# Nanobody mutations against a Ferroplasma DUF167 protein

The target is a DUF167 domain-containing protein from Ferroplasma sp.

Target sequence: MANYINVHVHRGKSGISPGKEWYDVYTMEPFENNRANRDIINQLSKYFNIDYRSIEIARGPTSRKKVIKIND

Starting nanobody, numbered sequentially along the chain: QVQLQESGGGLVQAGGSLRLSCAASGGTSSIRRMAWFRQAPGKAREFAAGIIVGSGATDYEDSVKGRFTISRDNAKNTMYLQMNSLKPEDTAVYYCAATTSLGRRGYRSSDDFDYWGKGTQVTVSS

Here is the predicted structure of the unmutated complex.
């Protein structure tokens, strides 16, 4: 069963903070060569304790506001 | 069918402490998040603290941050809420809640939680 979650990406020290409509995800990684997106996926993997291969960006790969699909 | 049972509520003086427990039973392997909600007299039921079952990551409503600590014992399928420095404003019925959702309908919204305990009364006197 797939879960979809909303993420709002911010520049800052790595961390995840749940909000009312978004998980706010902070990254120091640059927004180039898919580095920020890889870091975001890795952080979500640790935060939910799920395999990173189950996590994909369903909407907004180049946007700070993303929809994440989790197949676990 | 997941079943949740709270315990540990009671009467305490301001500045005191209480520890709430929530025992989970039934089909608990699909639970992704658990939380404590509270309902003060004349108010809506509101999120207080939450925990991600797998990682143990926690989330606190601002008014309880630093005073309340949520935790979970995976072996016992039991969630706890340690409440320190209690204030009269903390007086409420405290509900244990659980969901299989990682939360698209609002990560602190009661509508996102599928299973609920009956609640335990916490009363903080001045």
């Amino acid at each position: 069963m797939a879960n979809y979650i909303n993420v709002h990406v911010h520049r800052g020290k790595s961390g995840i903070s749940p909000g009312k409509e978004w998980y706010d995800v902070y990254t120091m990684e640059p927004f180039e060569n898919n580095r920020a997106n890889r870091d975001i996926i890795n952080q979500l993997s640790k935060y939910f304790n799920i395999d990173y291969r189950s996590i994909e960006i369903a909407r907004g790969p180049t946007s700070r506001k993303k929809v994440i699909k989790i197949n676990d | 069918q997941v079943q949740l049972q709270e315990s540990g509520g009671g009467l305490v003086q301001a500045g005191g402490s209480l520890r709430l427990s929530c025992a989970a039973s039934g089909g608990t392997s699909s639970i992704r998040r658990m939380a404590w909600f509270r309902q003060a007299p004349g108010k809506a039921r509101e999120f207080a603290a939450g925990i991600i079952v797998g990682s143990g990551a926690t989330d606190y409503e601002d008014s309880v941050k630093g005073r309340f600590t949520i935790s979970r014992d995976n072996a016992k399928n039991t969630m706890y809420l340690q409440m320190n420095s209690l204030k009269p404003e903390d007086t409420a019925v405290y509900y244990c809640a659980a969901t299989t959702s990682l939360g698209r309908r609002g990560y602190r919204s009661s509508d996102d939680f599928d299973y609920w305990g009956k609640g335990t009364q916490v009363t903080v006197s001045s």

All structures and binding effects here are computed, not measured.

## Ile52Val + Tyr107Trp

This mutant ranks worse than the starting nanobody, our first reference. In the reference, Ile52 in CDR2 rests against the target's helical Tyr47 and Phe48. Tyr107 in CDR3 lies along target Glu21, Trp22 and Tyr23 and hydrogen bonds to the backbones of Asn6 and Lys20. Valine shortens one side chain while tryptophan enlarges the other, and with no reliable pose for the mutant, neither can be singled out.

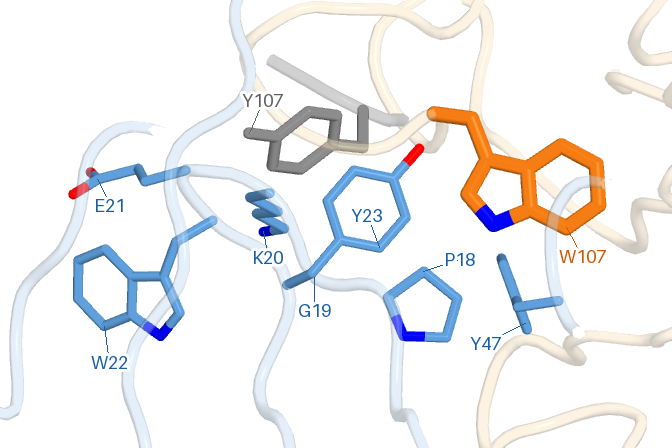
Tyr107Trp near target Pro18 through Tyr23 and Tyr47, with the old side chain gray, the new one orange and target residues blue. Throughout, dashed lines are the polar contacts of just the one model drawn; the text goes by what most predictions agree on, which may be fewer bonds.

## Ile52Arg

Ile52Arg is expected to reduce affinity sharply. Isoleucine offers a compact hydrocarbon surface to target Tyr47 and Phe48, whereas arginine is long and charged. The model cannot place this mutant with confidence, plausibly because that aromatic patch accommodates a charge poorly.

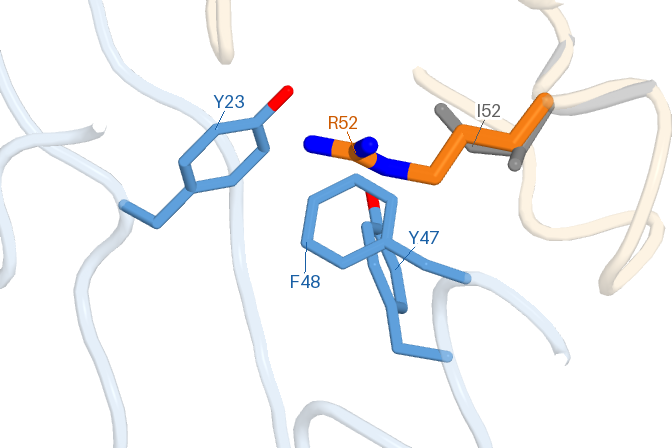
Ile52Arg overlaid on the reference pose, near target Tyr23, Tyr47 and Phe48.

## Leu102Tyr

Leu102Tyr in CDR3 scores far above the reference. Leucine packs against target Asn3, Phe48 and Ile70, while its backbone hydrogen bonds to Asn3 and Tyr23. Tyrosine keeps all of this and also reaches the target's Asp72, adding packing and a hydrogen bond. In CDR2, the backbone of Gly54 gains a hydrogen bond to target Asn49.

The likely explanation is that a ring tipped with a hydroxyl suits a hydrophobic site with an acidic edge. This mutant becomes the reference.

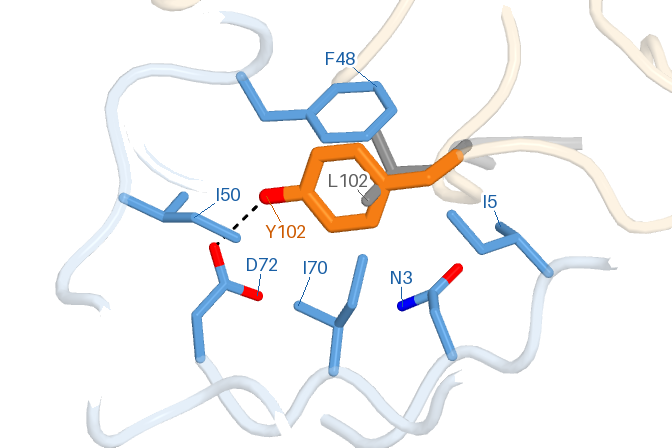
Leu102Tyr among target Asn3, Ile5, Phe48, Ile50, Ile70 and Asp72.

## Tyr107Leu

Tyr107Leu ranks lower. In the current reference, Tyr107 leans on target Tyr23, while the smaller leucine touches Pro18 instead. The nanobody's Arg104 gains a backbone-to-backbone hydrogen bond with target Asn6, but that apparently does not make up for the change, and Tyr107 stays.

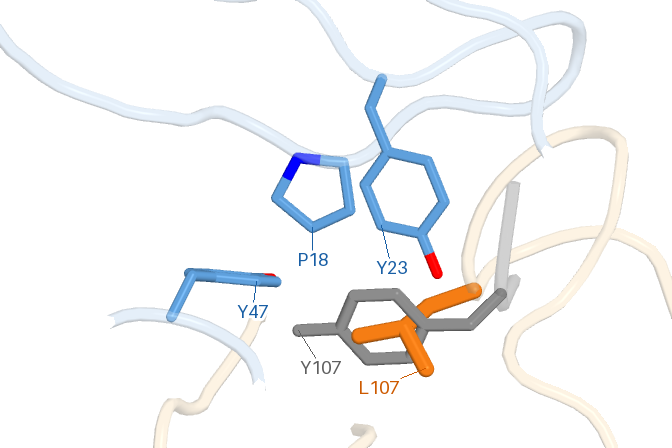
Tyr107Leu beside target Pro18, Tyr23 and Tyr47.

## Ser101Arg + Arg108Thr

Together, these CDR3 mutations are expected to hurt badly. Ser101 only grazes target Asn3, and the longer arginine packs against it. Arg108 brushes target Pro18 and Gly19, where threonine makes no lasting contact. Arg104 gains packing and a backbone hydrogen bond with target Asn6, but Tyr107 leaves Tyr23. The loop seems to shift unfavorably, though either mutation could be responsible.

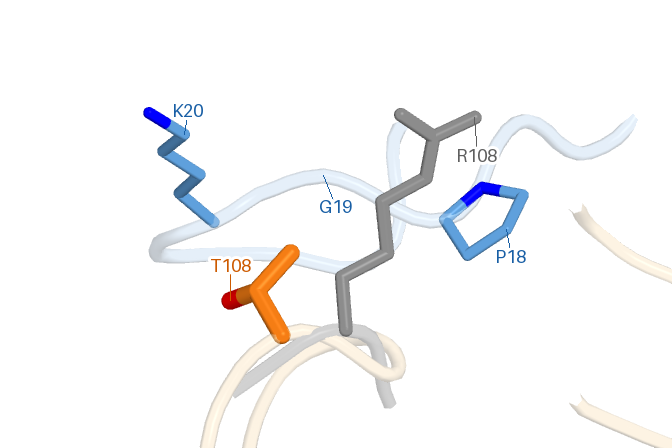
Arg108Thr near target Pro18, Gly19 and Lys20.

## Arg33Ser + Gly54Phe

The pair ranks far worse and yields no dependable pose. In the reference, Arg33 in CDR1 has only glancing contact with target Tyr23, and Gly54 bonds through its backbone to target Asn49. A bulky phenylalanine might crowd that close approach, but its effect cannot be separated from the loss of the arginine.

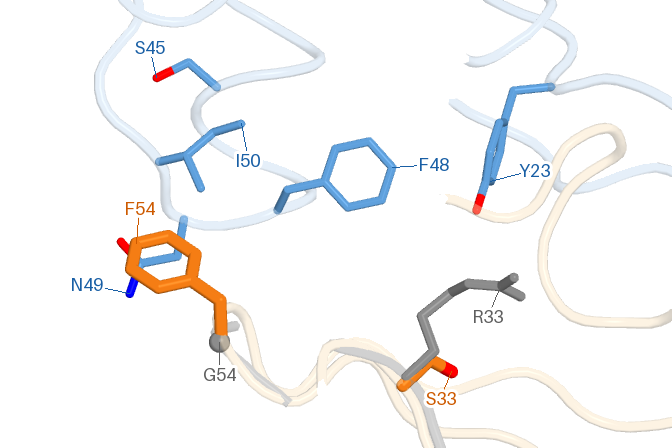
Arg33Ser + Gly54Phe overlaid on the reference pose, with target Tyr23, Ser45, Phe48, Asn49 and Ile50.

## Tyr102Trp + Tyr107Phe

This mutant scores far below the reference. Trp102 retains tyrosine's contacts, including a hydrogen bond to target Asp72, while Phe107 trades target Tyr23 for Pro18. Arg104 gains a backbone bond with target Asn6, and Arg105 packs on target Lys20 and bonds to its backbone, but Gly54 loses Asn49. These contacts do not readily explain so large a drop.

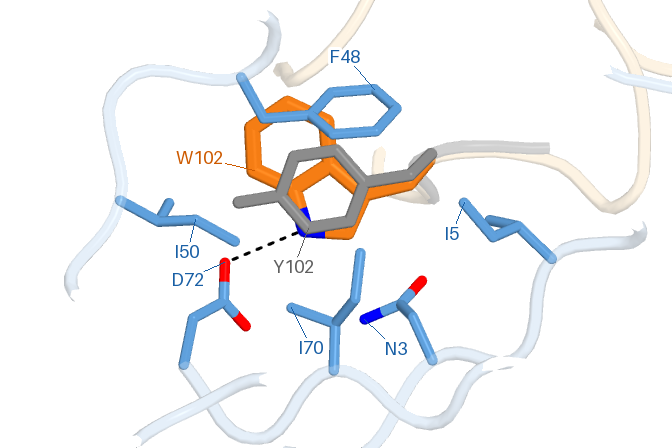
Tyr102Trp among target Asn3, Ile5, Phe48, Ile50, Ile70 and Asp72.

## Asp59Trp

Asp59Trp in CDR2 is expected to hurt. Both side chains pack against target Pro18, and the mutant adds contacts from Arg104 to target Asn6 and from Arg108 to target Lys20. Aromatic rings often stack well on proline, yet here the small acidic residue is preferred, for reasons the contacts leave unclear.

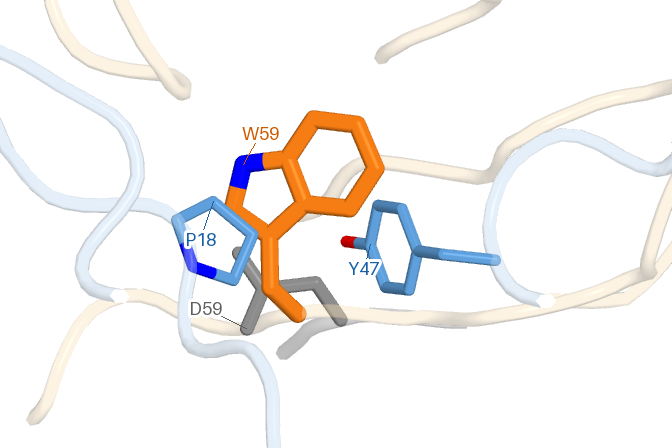
Asp59Trp beside target Pro18 and Tyr47.

## Gly54Pro + Thr100Ser

The ranking is essentially unchanged with this pair. Pro54 preserves the backbone hydrogen bond to target Asn49, and neighboring Ser55 gains packing on target Phe48 and Asn49. In CDR3, Thr100 hardly reaches target Asn3, whereas Ser100 bonds to it through its backbone. Glycine's flexibility thus seems dispensable in this combination, but the reference stays as it is.

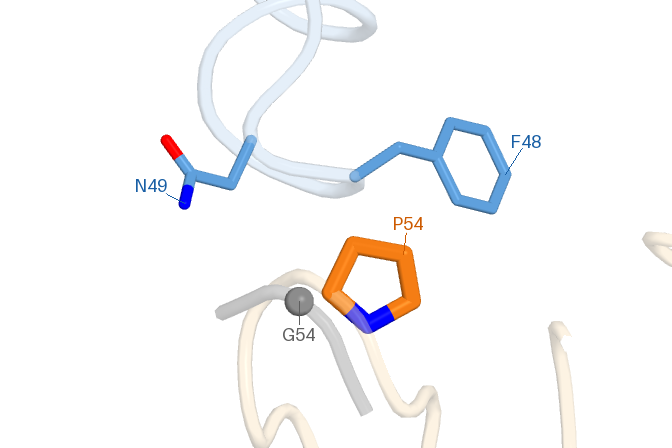
Gly54Pro beside target Phe48 and Asn49.

## Ile52Lys + Arg104Lys

A large loss of affinity is predicted for this mutant, whose pose is uncertain. The CDR3 swap keeps the charge at position 104, which only skims target Tyr4 and Asn6. Lys52 is the likelier culprit: like arginine earlier, it brings a positive charge to where isoleucine meets target Tyr47 and Phe48. It is not tested alone, however.

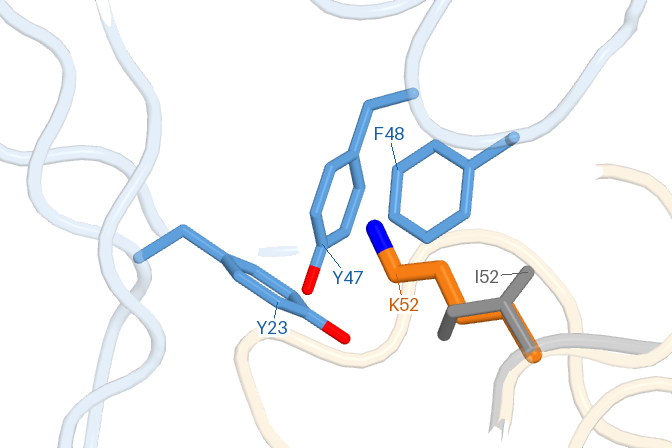
Ile52Lys overlaid on the reference pose, near target Tyr23, Tyr47 and Phe48.

## Gly54Thr + Tyr102Lys

This combination ranks much lower, and no convincing complex emerges. Lysine could in principle pair with target Asp72, but it gives up the ring that packs against Phe48 and Ile70. Threonine also adds a branched side chain where Gly54 approaches target Asn49, so either change may contribute.

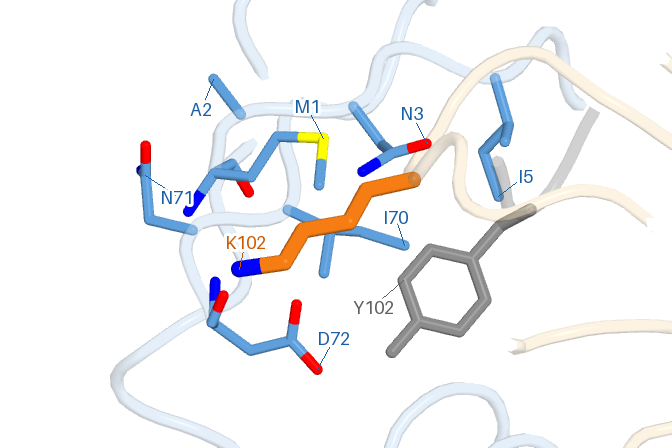
Tyr102Lys overlaid on the reference pose, with target Asn3, Ile5, Ile70 and Asp72 among the residues drawn.

## Arg105Tyr + Tyr107Leu

These CDR3 mutations are expected to enhance affinity. Where Tyr107 packs only on target Tyr23, Leu107 now lies along the whole stretch from Pro18 to Tyr23 and makes a backbone-to-backbone hydrogen bond with Lys20. Ser55 also picks up target Phe48. Neither arginine nor tyrosine at 105 holds a steady target contact in this comparison.

Tyr107Leu alone ranks lower on the same background, so Arg105Tyr makes the difference in this pairing, perhaps by changing how CDR3 settles against the target loop. Both mutations enter the reference.

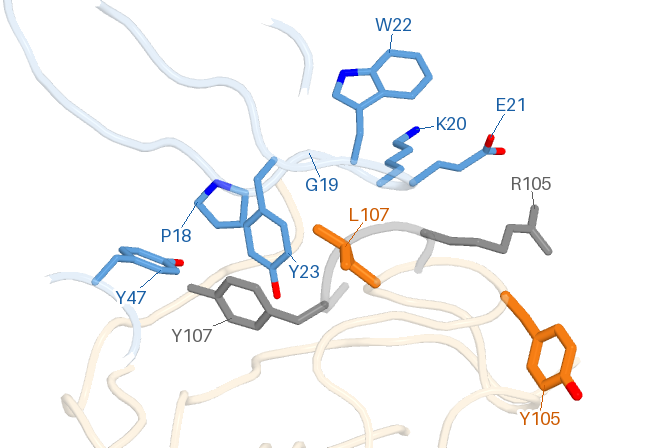
Arg105Tyr + Tyr107Leu with target Pro18 through Tyr23 and Tyr47.

## Arg32Tyr + Arg108Met

The mutant scores well below the new reference and lacks a trustworthy pose. Arg32 in CDR1 forms a salt bridge with target Asp72, which neutral tyrosine cannot reproduce, and Arg108 packs on target Lys20. Losing the salt bridge is a reasonable suspect, but both arginines go at once.

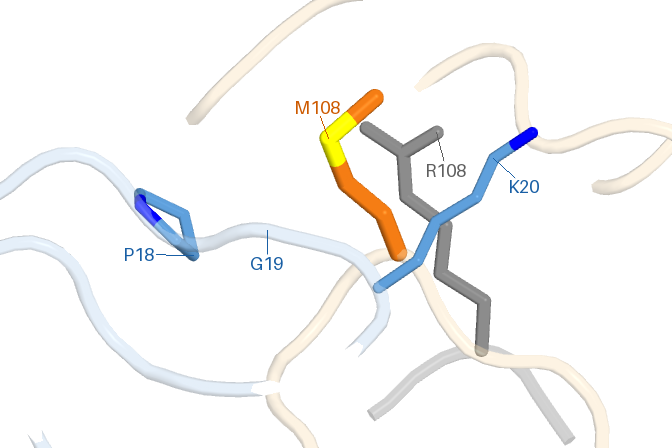
Arg108Met near target Pro18, Gly19 and Lys20.

## Arg33Asn + Tyr102Lys

This pair is expected to hurt severely, and its binding mode is unresolved. Arg33 has little contact to lose beyond a light touch on target Tyr23. Tyr102 has much more, from packing on target Phe48 and Ile70 to its bond with Asp72. Lys102 now fares poorly with different partners, which points toward it without isolating it.

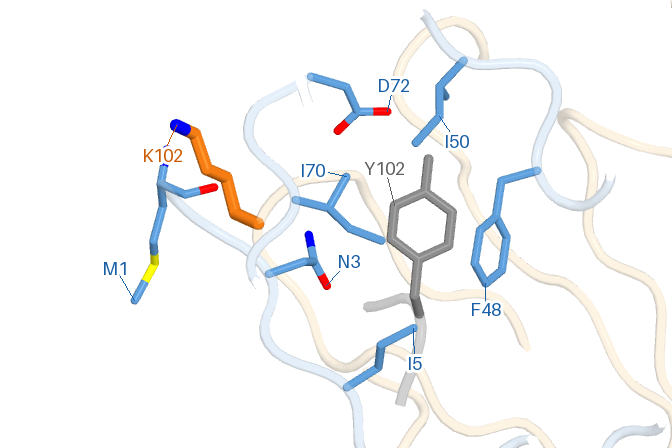
Tyr102Lys overlaid on the reference pose, with target Asn3, Phe48, Ile70 and Asp72 among the residues drawn.

## Gly54Val + Tyr102Val

The double valine mutant ranks far worse and cannot be placed reliably. Val102 is hydrophobic but short, with no side-chain donor for target Asp72. Val54 adds branching next to the backbone bond with target Asn49. Too little reach at one site and too much bulk at the other are both plausible.

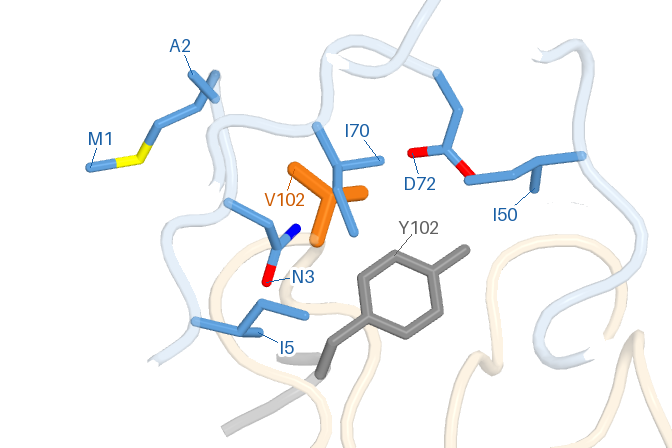
Tyr102Val overlaid on the reference pose, with target Asn3, Ile50, Ile70 and Asp72 among the residues drawn.

## Ala57Ile

Ala57Ile in CDR2 is expected to reduce affinity greatly. Isoleucine still packs on target Tyr47, as alanine does. Over in CDR3, however, Leu107 loses its packing on target Lys20 and Trp22 and its backbone bond with Lys20. The larger side chain may nudge the nanobody away from its preferred fit.

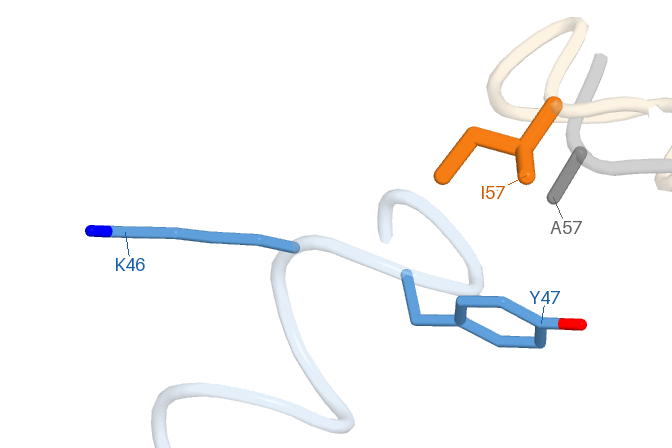
Ala57Ile beside target Lys46 and Tyr47.

## Arg33Ile + Ser101Thr

This mutant ranks higher than the reference. Before and after, position 33 in CDR1 only grazes target Tyr23, and position 101 in CDR3 only grazes target Asn3. The changes appear elsewhere: Tyr102 adds packing on target Ile50, and Arg104 packs on target Tyr4 and makes a backbone bond with Asn6. Meanwhile, Ser55 loses target Phe48 and Leu107 loses Lys20.

Both new residues are beta-branched and may shape the loops indirectly, though neither can be credited alone. Both are carried forward.

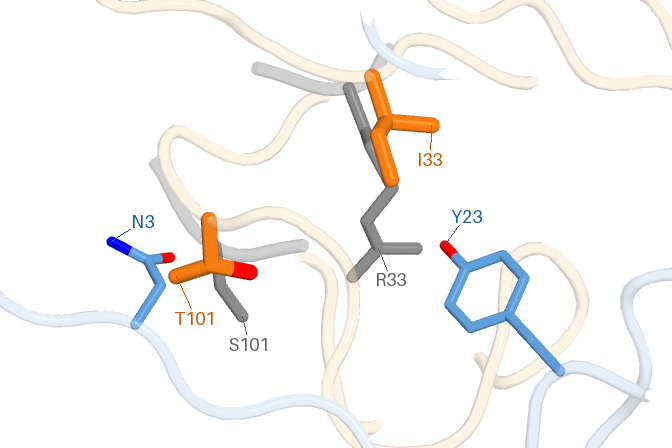
Arg33Ile + Ser101Thr near target Asn3 and Tyr23.

## The best design overall

The best design carries Arg33Ile + Ser101Thr + Leu102Tyr + Arg105Tyr + Tyr107Leu. It ranks far above the start, and its interface is predicted with confidence.

Final sequence: QVQLQESGGGLVQAGGSLRLSCAASGGTSSIRIMAWFRQAPGKAREFAAGIIVGSGATDYEDSVKGRFTISRDNAKNTMYLQMNSLKPEDTAVYYCAATTTYGRYGLRSSDDFDYWGKGTQVTVSS

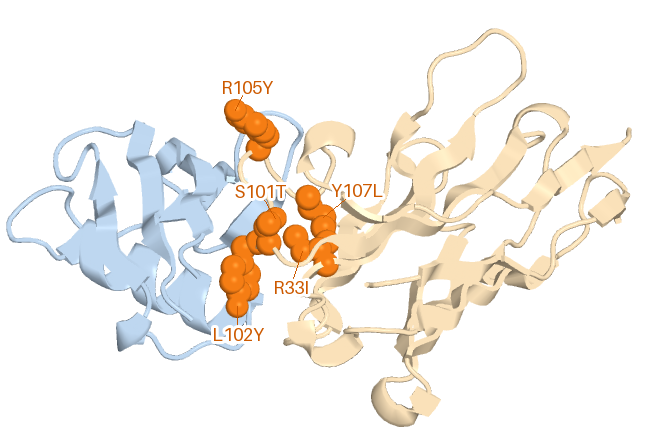
The final complex, with the target pale blue, the nanobody pale orange and side chains that differ from the start as orange spheres.

## What the predictions favor for this target

At binder position 102, the predictions favor tyrosine. Its ring meets target Asn3, Phe48, Ile50 and Ile70, and it hydrogen bonds to Asp72, which also pairs with the binder's Arg32. Leucine ranks much lower, as do the combinations containing lysine, valine or tryptophan.

Against the target's helical Tyr47 and Phe48, the preference is for hydrophobic Ile52 and small Ala57, with Ser55 bonding to the Tyr47 backbone. Binder position 54 reaches target Asn49 through its backbone, as glycine or, in one neutral pairing, proline. Asp59 is favored over tryptophan against target Pro18.

CDR3 relies heavily on backbone pairing. In the final model, Arg104 bonds with target Asn6, Tyr105 now bonds with Glu21 and Trp22, and Leu107 and Arg108 bond with Gly19, while Ser109 packs on Lys20. Leu107 is favored only alongside Tyr105, and Ile33 and Thr101 are supported as a pair.

The predictions argue against positive charge at 52, extra bulk at 57 or 59, and removing Arg32 and Arg108 together. They also argue against judging a mutation by added contacts alone, since the Arg104 bond to target Asn6 appears in both better and worse mutants.